Substitutions in an antibody Fv designed against flagellar protein FliT

The target, FliT from the Terrabacteria group, had the sequence: MSSDLDNLKMTYNRIYEVSLQIGQLIDRKLYSELVTFMNKKDQLLNEAGVLIEKLREKNEDVQSLTEICTKIQQQEQANIIALTSIRDEIKKELTKASKNTKLISAYSNTELKQGNILDYRQ

The starting Fv had the sequences: VH: QVQLVESGPGRVKPSQTLSLTCTVSGDSISNSDNWWNWIRQPAGKELEWIGRINYKGITYYNPSLKSRVTISVDRSKNEFSLTLNSVTAADTAVYFCGRSKRGSSIDYWGQGTLVTVSS VL: AIQMTQSPSTLSASVGDRVTITCRASQDVVTFLAWYQQKPGKAPKLLIYDADKLQSGVPTRFSGSGSGTEFTLTISSLQPDDFASYYCQQYLVFWTFGRGTKVEIK

Co-folded model of the target and the binder:
Amino acid sequence: MSSDLDNLKMTYNRIYEVSLQIGQLIDRKLYSELVTFMNKKDQLLNEAGVLIEKLREKNEDVQSLTEICTKIQQQEQANIIALTSIRDEIKKELTKASKNTKLISAYSNTELKQGNILDYRQ
Amino acid sequence: QVQLVESGPGRVKPSQTLSLTCTVSGDSISNSDNWWNWIRQPAGKELEWIGRINYKGITYYNPSLKSRVTISVDRSKNEFSLTLNSVTAADTAVYFCGRSKRGSSIDYWGQGTLVTVSS
Amino acid sequence: AIQMTQSPSTLSASVGDRVTITCRASQDVVTFLAWYQQKPGKAPKLLIYDADKLQSGVPTRFSGSGSGTEFTLTISSLQPDDFASYYCQQYLVFWTFGRGTKVEIK
């Protein structure tokens, strides 16, 4: 009974640590390593789910977990914001590159047309 | 050229509060890339990271000390401080302040100051 | 917390020896690993950061390697100035240090 609650606290502390580690990997742009840590987080979330069901069946009070759950939620939100910002930055750079390519192509075509006109007048 | 200097009392009585200040020169506490750390080393024992703070006052603490520790920053004085409550003989150590860049190791350390907890 | 295990705890060596110190992390710390040198009565000095990058002003006889959970510090030819204690440190989460390796004169 208290063992299941203690195990859930330990699992939540581990989830918080992994969420912080994920934040560091995002900040350093270490995306290949990120998948490994996200899988670890998913495994820990599954473990927490099992313990939550055991505590619910026993109708145990879990209000002592509010603080750590809030910390996890805050860090996860920060991680999502950071990833969204990177995604938006990548989209903006791809859009800018596409516009530059179109401008270069249009300018080259205009110069070619101007050159052909000049040759014709010759 | 970055220098960190710890200051504070060398002796604190058990159950009282340990307070230290680190004065920074050659760099700014307001630099958004920098984190300001406290580390301690008991005689003959390992280094222990206590926690860190940035210019916005965002803190991270060693979980084993979190209930007793507060770190604060004073941007106008270019200083940061450590408060450790309810000290015991186990808190006797050399206390260092240190700079780290975001997501990195400690590249500048103060010389350290010995704090003895005794009656 | 991520525990850092250093070996050996003490190492006796002579000037000119190749010295290798190992550090094992209890969890994957990727390359978030630093090495420090500390002499008695002095603050630690950063030697290696990000597992294998030499800090500015540190002699090239110092090198680091490893990733994940196993890391080494190597001193290719020990000099008199290198007799000191050496610490590894992870900084991926809640920064922790190894217990140190004392390199002594043989």

The site lay mainly on helices of FliT. Light-chain CDR-L1 and CDR-L3 packed against target Leu20, Gln21, Gln24, Leu25, Arg28, Leu30, Glu33 and Phe37. Heavy-chain Arg102 formed a salt bridge with target Asp27, and light-chain Asp50 with target Arg28. Numbering is sequential along each chain.

All structures, and the effects of all substitutions, were inferred by computation and were not measured. Each mutant was built on, and compared with, the best design so far, called the reference.

1. Applied to the starting design, light-chain L92F was predicted to favor binding. Leu92, in CDR-L3, had packed against target Gln21, Gln24 and Phe37. The phenylalanine kept these neighbors and also reached Leu25. Its broader ring presumably covered this partly hydrophobic patch better, outweighing the loss of a backbone hydrogen bond to Gln24 and of light-chain Asp28 and Val30 packing on Phe37. This mutant became the reference.

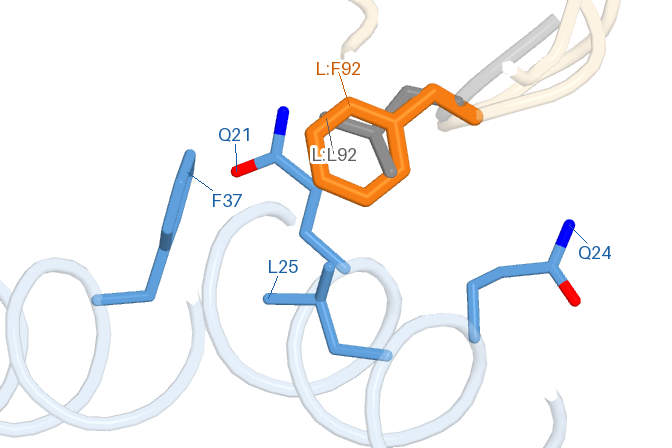
Light-chain L92F beside target Gln21, Gln24, Leu25 and Phe37, with the old side chain gray, the new one orange and target residues blue. Throughout, dashed lines are the polar contacts of just the one model drawn; the text goes by what most predictions agree on, which may be fewer bonds.

2. Heavy-chain S104Y improved the computed affinity for the target. Ser104, in CDR-H3, had only grazed target Arg28, whereas tyrosine packed against it and formed a hydrogen bond. A ring bearing a hydroxyl suits arginine, which offers both a flat surface and hydrogen-bond donors. Heavy-chain Gly103 lost its backbone hydrogen bond to target Gln24, and light-chain Phe94 left target Tyr16, but the gain apparently prevailed. Tyr104 was carried forward.

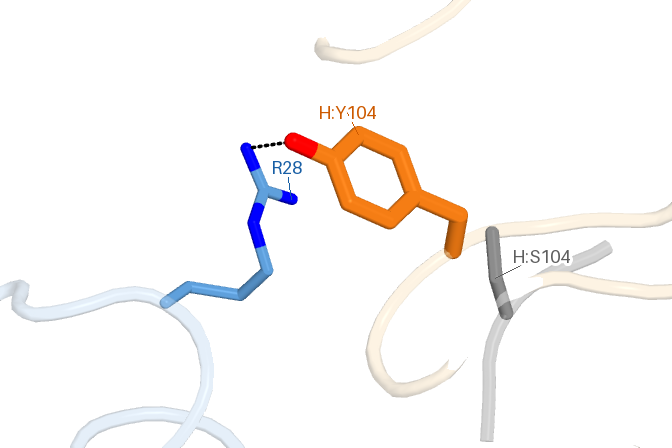
Heavy-chain S104Y beside target Arg28.

3. The light-chain T31K+F94L mutant was expected to bind more tightly than the reference. In CDR-L1, Thr31 had scarcely met target Leu30, and the lysine lay near the like charge of Arg28. In CDR-L3, Leu94 retained the phenylalanine's packing on target Leu20 but not on Glu17. Neither change was an obvious benefit. Elsewhere, however, heavy-chain Tyr60 gained packing on target Gln75 and Gly103 recovered its bond to Gln24, suggesting a better overall seating. Neither substitution could be credited alone, and both were kept.

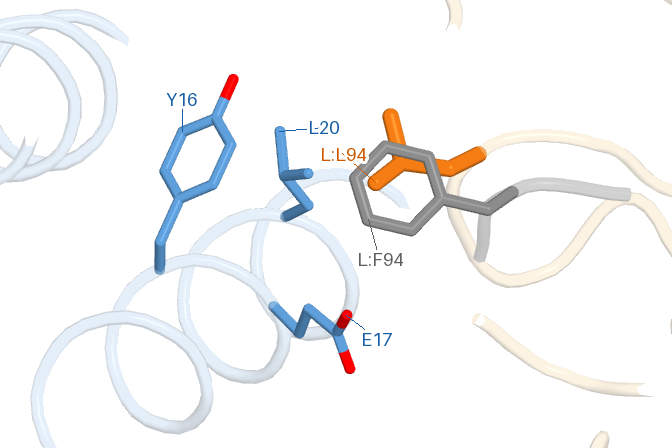
Light-chain F94L beside target Tyr16, Glu17 and Leu20.

4. In predicted binding, heavy-chain D33K+G103S was far inferior to the reference. Position 33, in CDR-H1, made no persistent target contact as either aspartate or lysine. Gly103, in CDR-H3, had hydrogen-bonded through its backbone to target Gln24 and Arg28, whereas serine merely brushed these residues and Asp27. Heavy-chain Tyr60 also left target Gln75. The contacts pointed toward position 103, but this mutant could not separate the substitutions, and both were discarded.

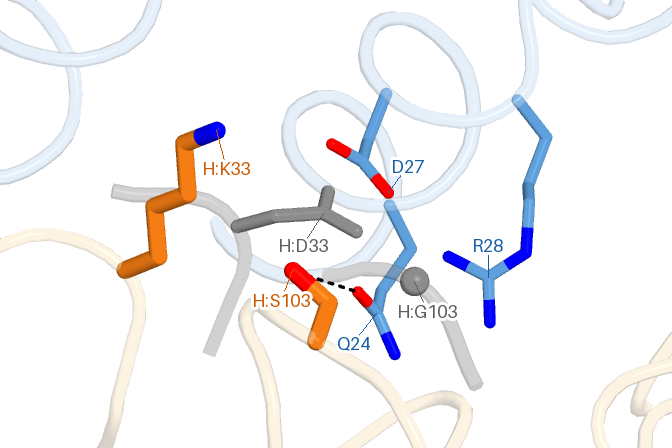
Heavy-chain D33K+G103S, with target Gln24, Asp27 and Arg28.

5. Heavy-chain G103S+Y104S was classed by the prediction as strongly affinity-lowering. Ser103 kept the backbone bond to target Gln24 but not to Arg28, and Ser104 hardly reached the arginine that tyrosine had held. Heavy-chain Tyr60 and light-chain Phe32 lost packing on target Gln75 and Gln24, respectively. CDR-H3 had largely released Arg28, a plausible reason for the decline, and the reference stood.

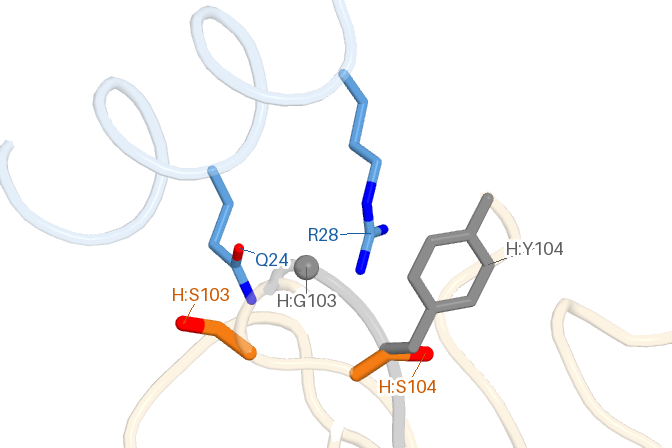
Heavy-chain G103S+Y104S beside target Gln24 and Arg28, with the old binder laid onto the new pose.

6. For heavy-chain G103S alone, the result was much poorer predicted binding. The mutant could not be placed on the target with confidence, so no new contacts could be set against the glycine's backbone bonds to Gln24 and Arg28. In this background, the serine was sufficient for a large loss without any change at heavy-chain position 33 or 104. Gly103 was retained.

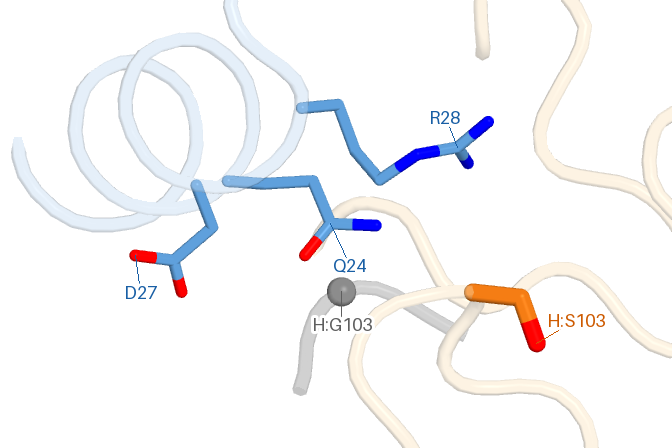
Heavy-chain G103S beside target Gln24, Asp27 and Arg28, with the mutant laid onto the earlier design's pose.

7. Applied to the reference, heavy-chain G103W strongly disfavored binding in the model. Tryptophan packed against target Gln24 and Asp27, but the glycine's backbone bonds disappeared. So did heavy-chain Arg102 packing on Asp27, the Tyr104 hydrogen bond to Arg28 and Tyr60 packing on Gln75. The bulky ring probably disturbed the close approach of the loop, and it was not kept.

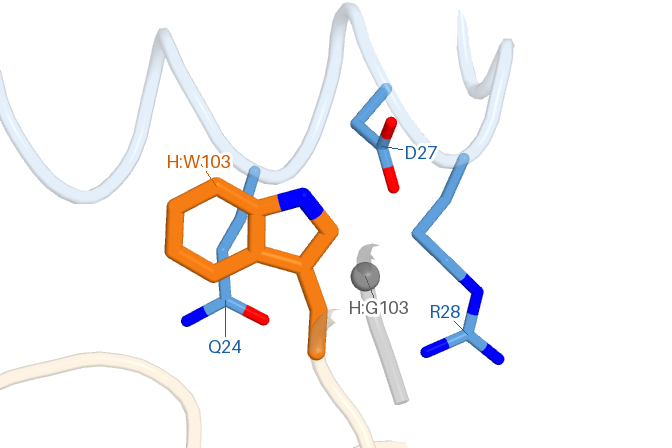
Heavy-chain G103W beside target Gln24, Asp27 and Arg28.

8. Heavy-chain Y104E greatly weakened the predicted affinity. Glutamate might in principle have paired with target Arg28, but it made no lasting target contact. The tyrosine's packing and hydrogen bond were lost, as was heavy-chain Tyr60 packing on target Gln75. A complementary charge was apparently no replacement for a ring that lay against the arginine, and Tyr104 stayed.

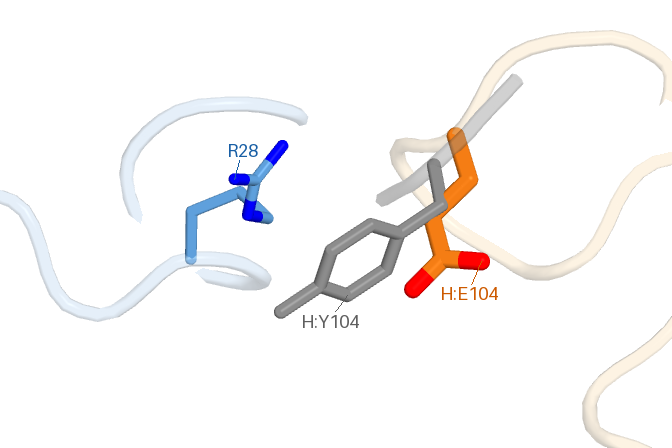
Heavy-chain Y104E beside target Arg28.

9. The heavy-chain G103L mutant was expected to bind far more weakly than the reference. Leucine preserved the backbone bonds to target Gln24 and Arg28 and added packing on Gln24 and Asp27, while heavy-chain Arg102 and Tyr60 lost packing on Asp27 and Gln75. The backbone bonds alone therefore did not account for the preference for glycine. Nonpolar bulk may have fitted poorly against this polar surface. The reference was unchanged.

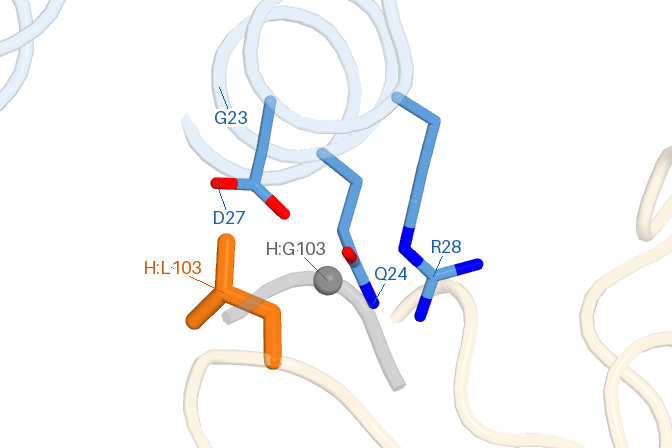
Heavy-chain G103L beside target Gly23, Gln24, Asp27 and Arg28.

10. In modelled binding, heavy-chain Y104A fell far below the reference and was rejected. Alanine made only glancing contact with target Arg28, giving up the tyrosine's packing and hydrogen bond, and no other contact was lost. Together with the serine and glutamate results, this suggested that the tyrosine side chain itself contributed substantially.

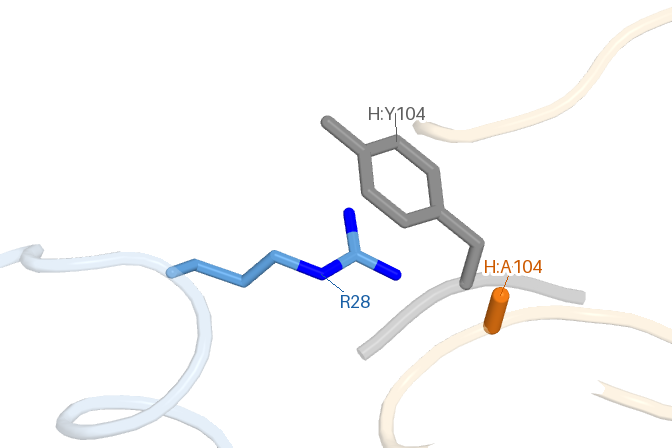
Heavy-chain Y104A beside target Arg28.

11. Heavy-chain R102G was predicted to be strongly affinity-lowering. Arg102, in CDR-H3, had packed against target Asp27 and formed a salt bridge with it. The glycine mutant gave no reliable bound structure, so the explanation was tentative. Removing the side chain eliminated the charge pair and may also have loosened the loop. Arg102 was retained.

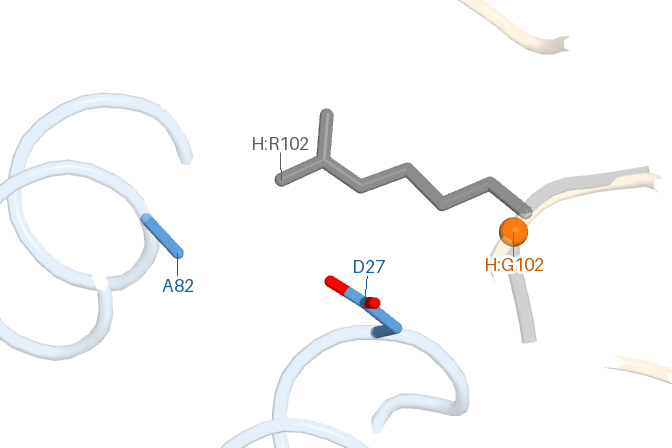
Heavy-chain R102G beside target Asp27 and Ala82, with the mutant laid onto the earlier design's pose.

12. For heavy-chain Y60N, the result was improved predicted binding. Tyr60, in CDR-H2, had packed on target Leu20 and Gln75 and hydrogen-bonded to the latter. Asparagine instead bonded to target Tyr16. Neighboring heavy-chain Thr59 gained backbone and side-chain hydrogen bonds to target Lys71, and light-chain Leu94 gained packing on Glu17. The smaller polar residue perhaps let CDR-H2 settle more favorably, and the Gln75 contact proved dispensable. This mutant became the reference.

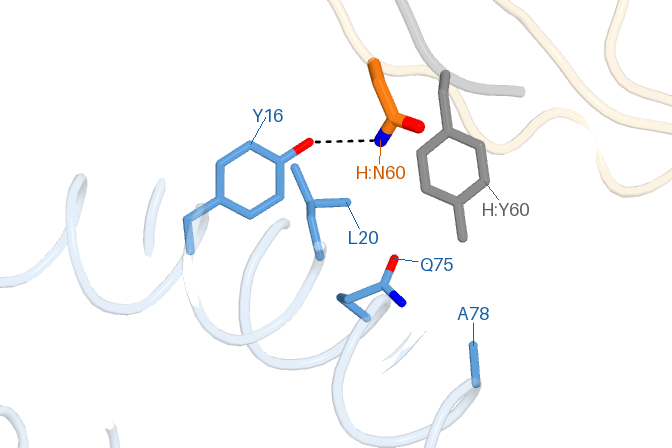
Heavy-chain Y60N beside target Tyr16, Leu20, Gln75 and Ala78.

13. Applied to the new reference, light-chain F92V was predicted to disfavor binding. Phenylalanine had packed on target Gln21, Gln24, Leu25 and Phe37, whereas valine only skimmed Leu20, Gln21 and Gln24. Light-chain Val30 also lost target Glu33. Valine and the original leucine were both hydrophobic, yet both fared worse than phenylalanine, so size and reach probably mattered. Phe92 stayed.

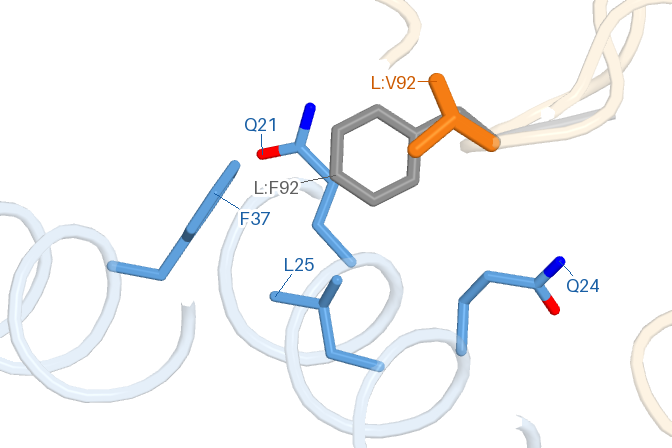
Light-chain F92V beside target Gln21, Gln24, Leu25 and Phe37.

14. Heavy-chain G103R sharply weakened the computed affinity. Arginine packed on target Gln24, kept the backbone bond to it and hydrogen-bonded to Gln75, but lost the backbone bond to Arg28. The heavy-chain Arg102 salt bridge to Asp27, the Tyr104 hydrogen bond to Arg28 and light-chain Leu94 packing on Glu17 also disappeared. Like tryptophan and leucine, this large residue seemed to gain contacts at its neighbors' expense, and it was discarded.

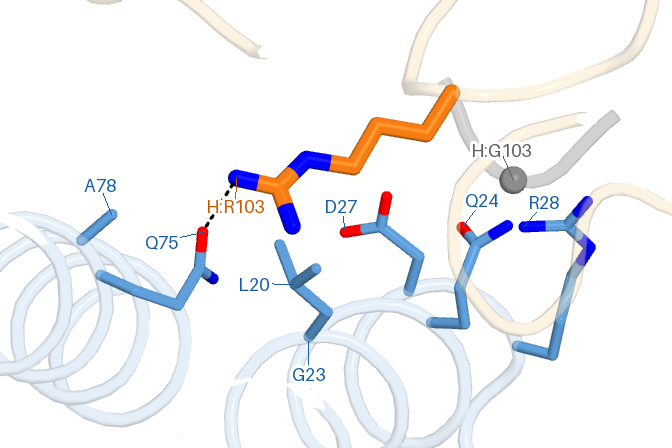
Heavy-chain G103R beside target Leu20, Gly23, Gln24, Asp27, Arg28, Gln75 and Ala78.

15. The mutant combining heavy-chain R102H + light-chain K31W was expected to bind more weakly than the reference. His102 still packed on target Asp27, but a hydrogen bond replaced the salt bridge. Trp31 kept the packing that Lys31 now made on target Leu30 and exchanged a like-charge approach to Arg28 for packing on it. Light-chain Val30 lost target Glu33. The missing salt bridge was a plausible cause, although the substitutions were not separated. Neither was kept.

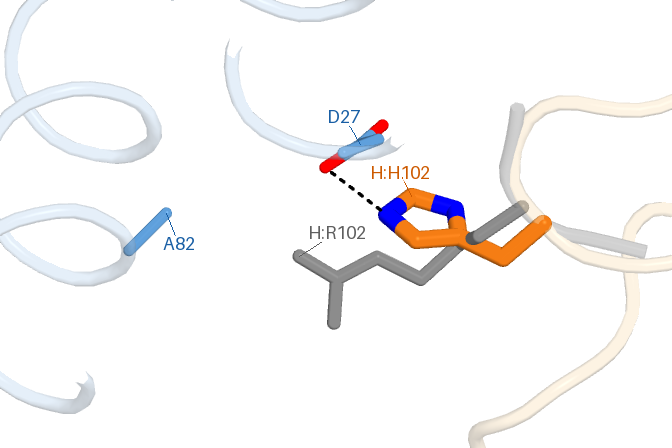
Heavy-chain R102H beside target Asp27 and Ala82.

16. Heavy-chain G103S, now made in the Asn60 background, was about on par with the reference in predicted binding. Serine kept the backbone bond to target Gln24 and lost that to Arg28, but it packed on Gln24, Asp27 and Arg28 and bonded to Asp27 through backbone and side chain. The contrast with mutant 6 suggested that tolerance of a small polar residue depended on the rest of the interface. With no clear gain, glycine was retained.

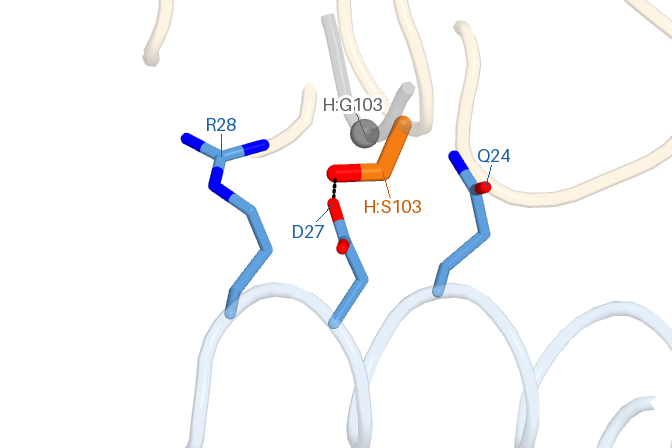
Heavy-chain G103S beside target Gln24, Asp27 and Arg28.

17. Light-chain F32Q was classed by the prediction as roughly affinity-preserving. Phe32, in CDR-L1, had packed on target Gln24, Leu25, Arg28 and Leu30, whereas glutamine hydrogen-bonded to Gln24. Light-chain Lys53 came near the like charge of Arg28, and heavy-chain Gly103 lost its backbone bond to that residue. The contacts did not readily explain why so little changed overall. The reference stood.

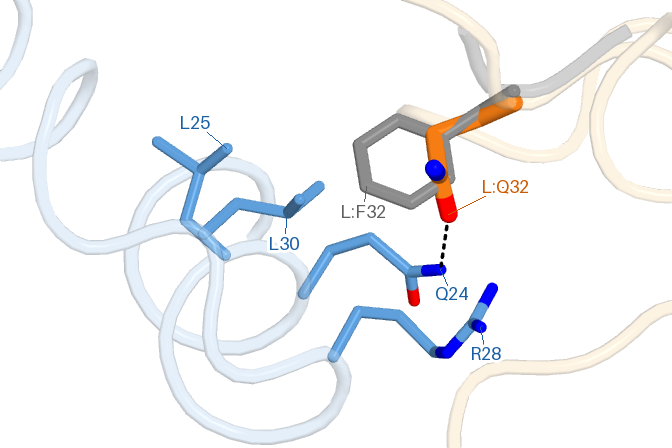
Light-chain F32Q beside target Gln24, Leu25, Arg28 and Leu30.

The best design was mutant 12, carrying heavy-chain Y60N+S104Y and light-chain T31K+L92F+F94L. It was predicted, with a confidently modelled interface, to bind far better than the starting design. Its sequences were: VH: QVQLVESGPGRVKPSQTLSLTCTVSGDSISNSDNWWNWIRQPAGKELEWIGRINYKGITNYNPSLKSRVTISVDRSKNEFSLTLNSVTAADTAVYFCGRSKRGYSIDYWGQGTLVTVSS VL: AIQMTQSPSTLSASVGDRVTITCRASQDVVKFLAWYQQKPGKAPKLLIYDADKLQSGVPTRFSGSGSGTEFTLTISSLQPDDFASYYCQQYFVLWTFGRGTKVEIK

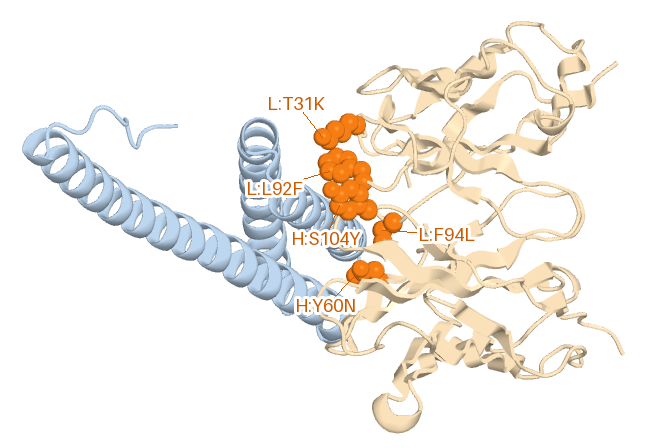
The whole final complex, with the target pale blue, the binder pale orange and side chains that differ from the start as orange spheres.

The predictions favored a binder whose CDR-H3 closely engaged target Gln24, Asp27 and Arg28. They preferred arginine at heavy-chain position 102, paired with Asp27, and tyrosine at 104, lying against Arg28. Between them, glycine was the safest choice, with serine tolerated only in the Asn60 background. In CDR-H2, the small polar Asn60 was favored over tyrosine, bonding to target Tyr16 while Thr59 engaged Lys71.

In the light chain, the predictions favored a large aromatic residue at position 92, spanning target Gln21, Gln24, Leu25 and Phe37. Lys31 and Leu94 were supported only as a pair, and position 32 accepted glutamine as well as phenylalanine. The Asp50 salt bridge to target Arg28 and the Tyr91 backbone bond to Gln24 were present at both start and finish, but were never tested. The changes to avoid, according to the predictions, were bulk at heavy-chain position 103, small or acidic residues at 104, removal of the Arg102 side chain, and a shorter aliphatic residue at light-chain position 92.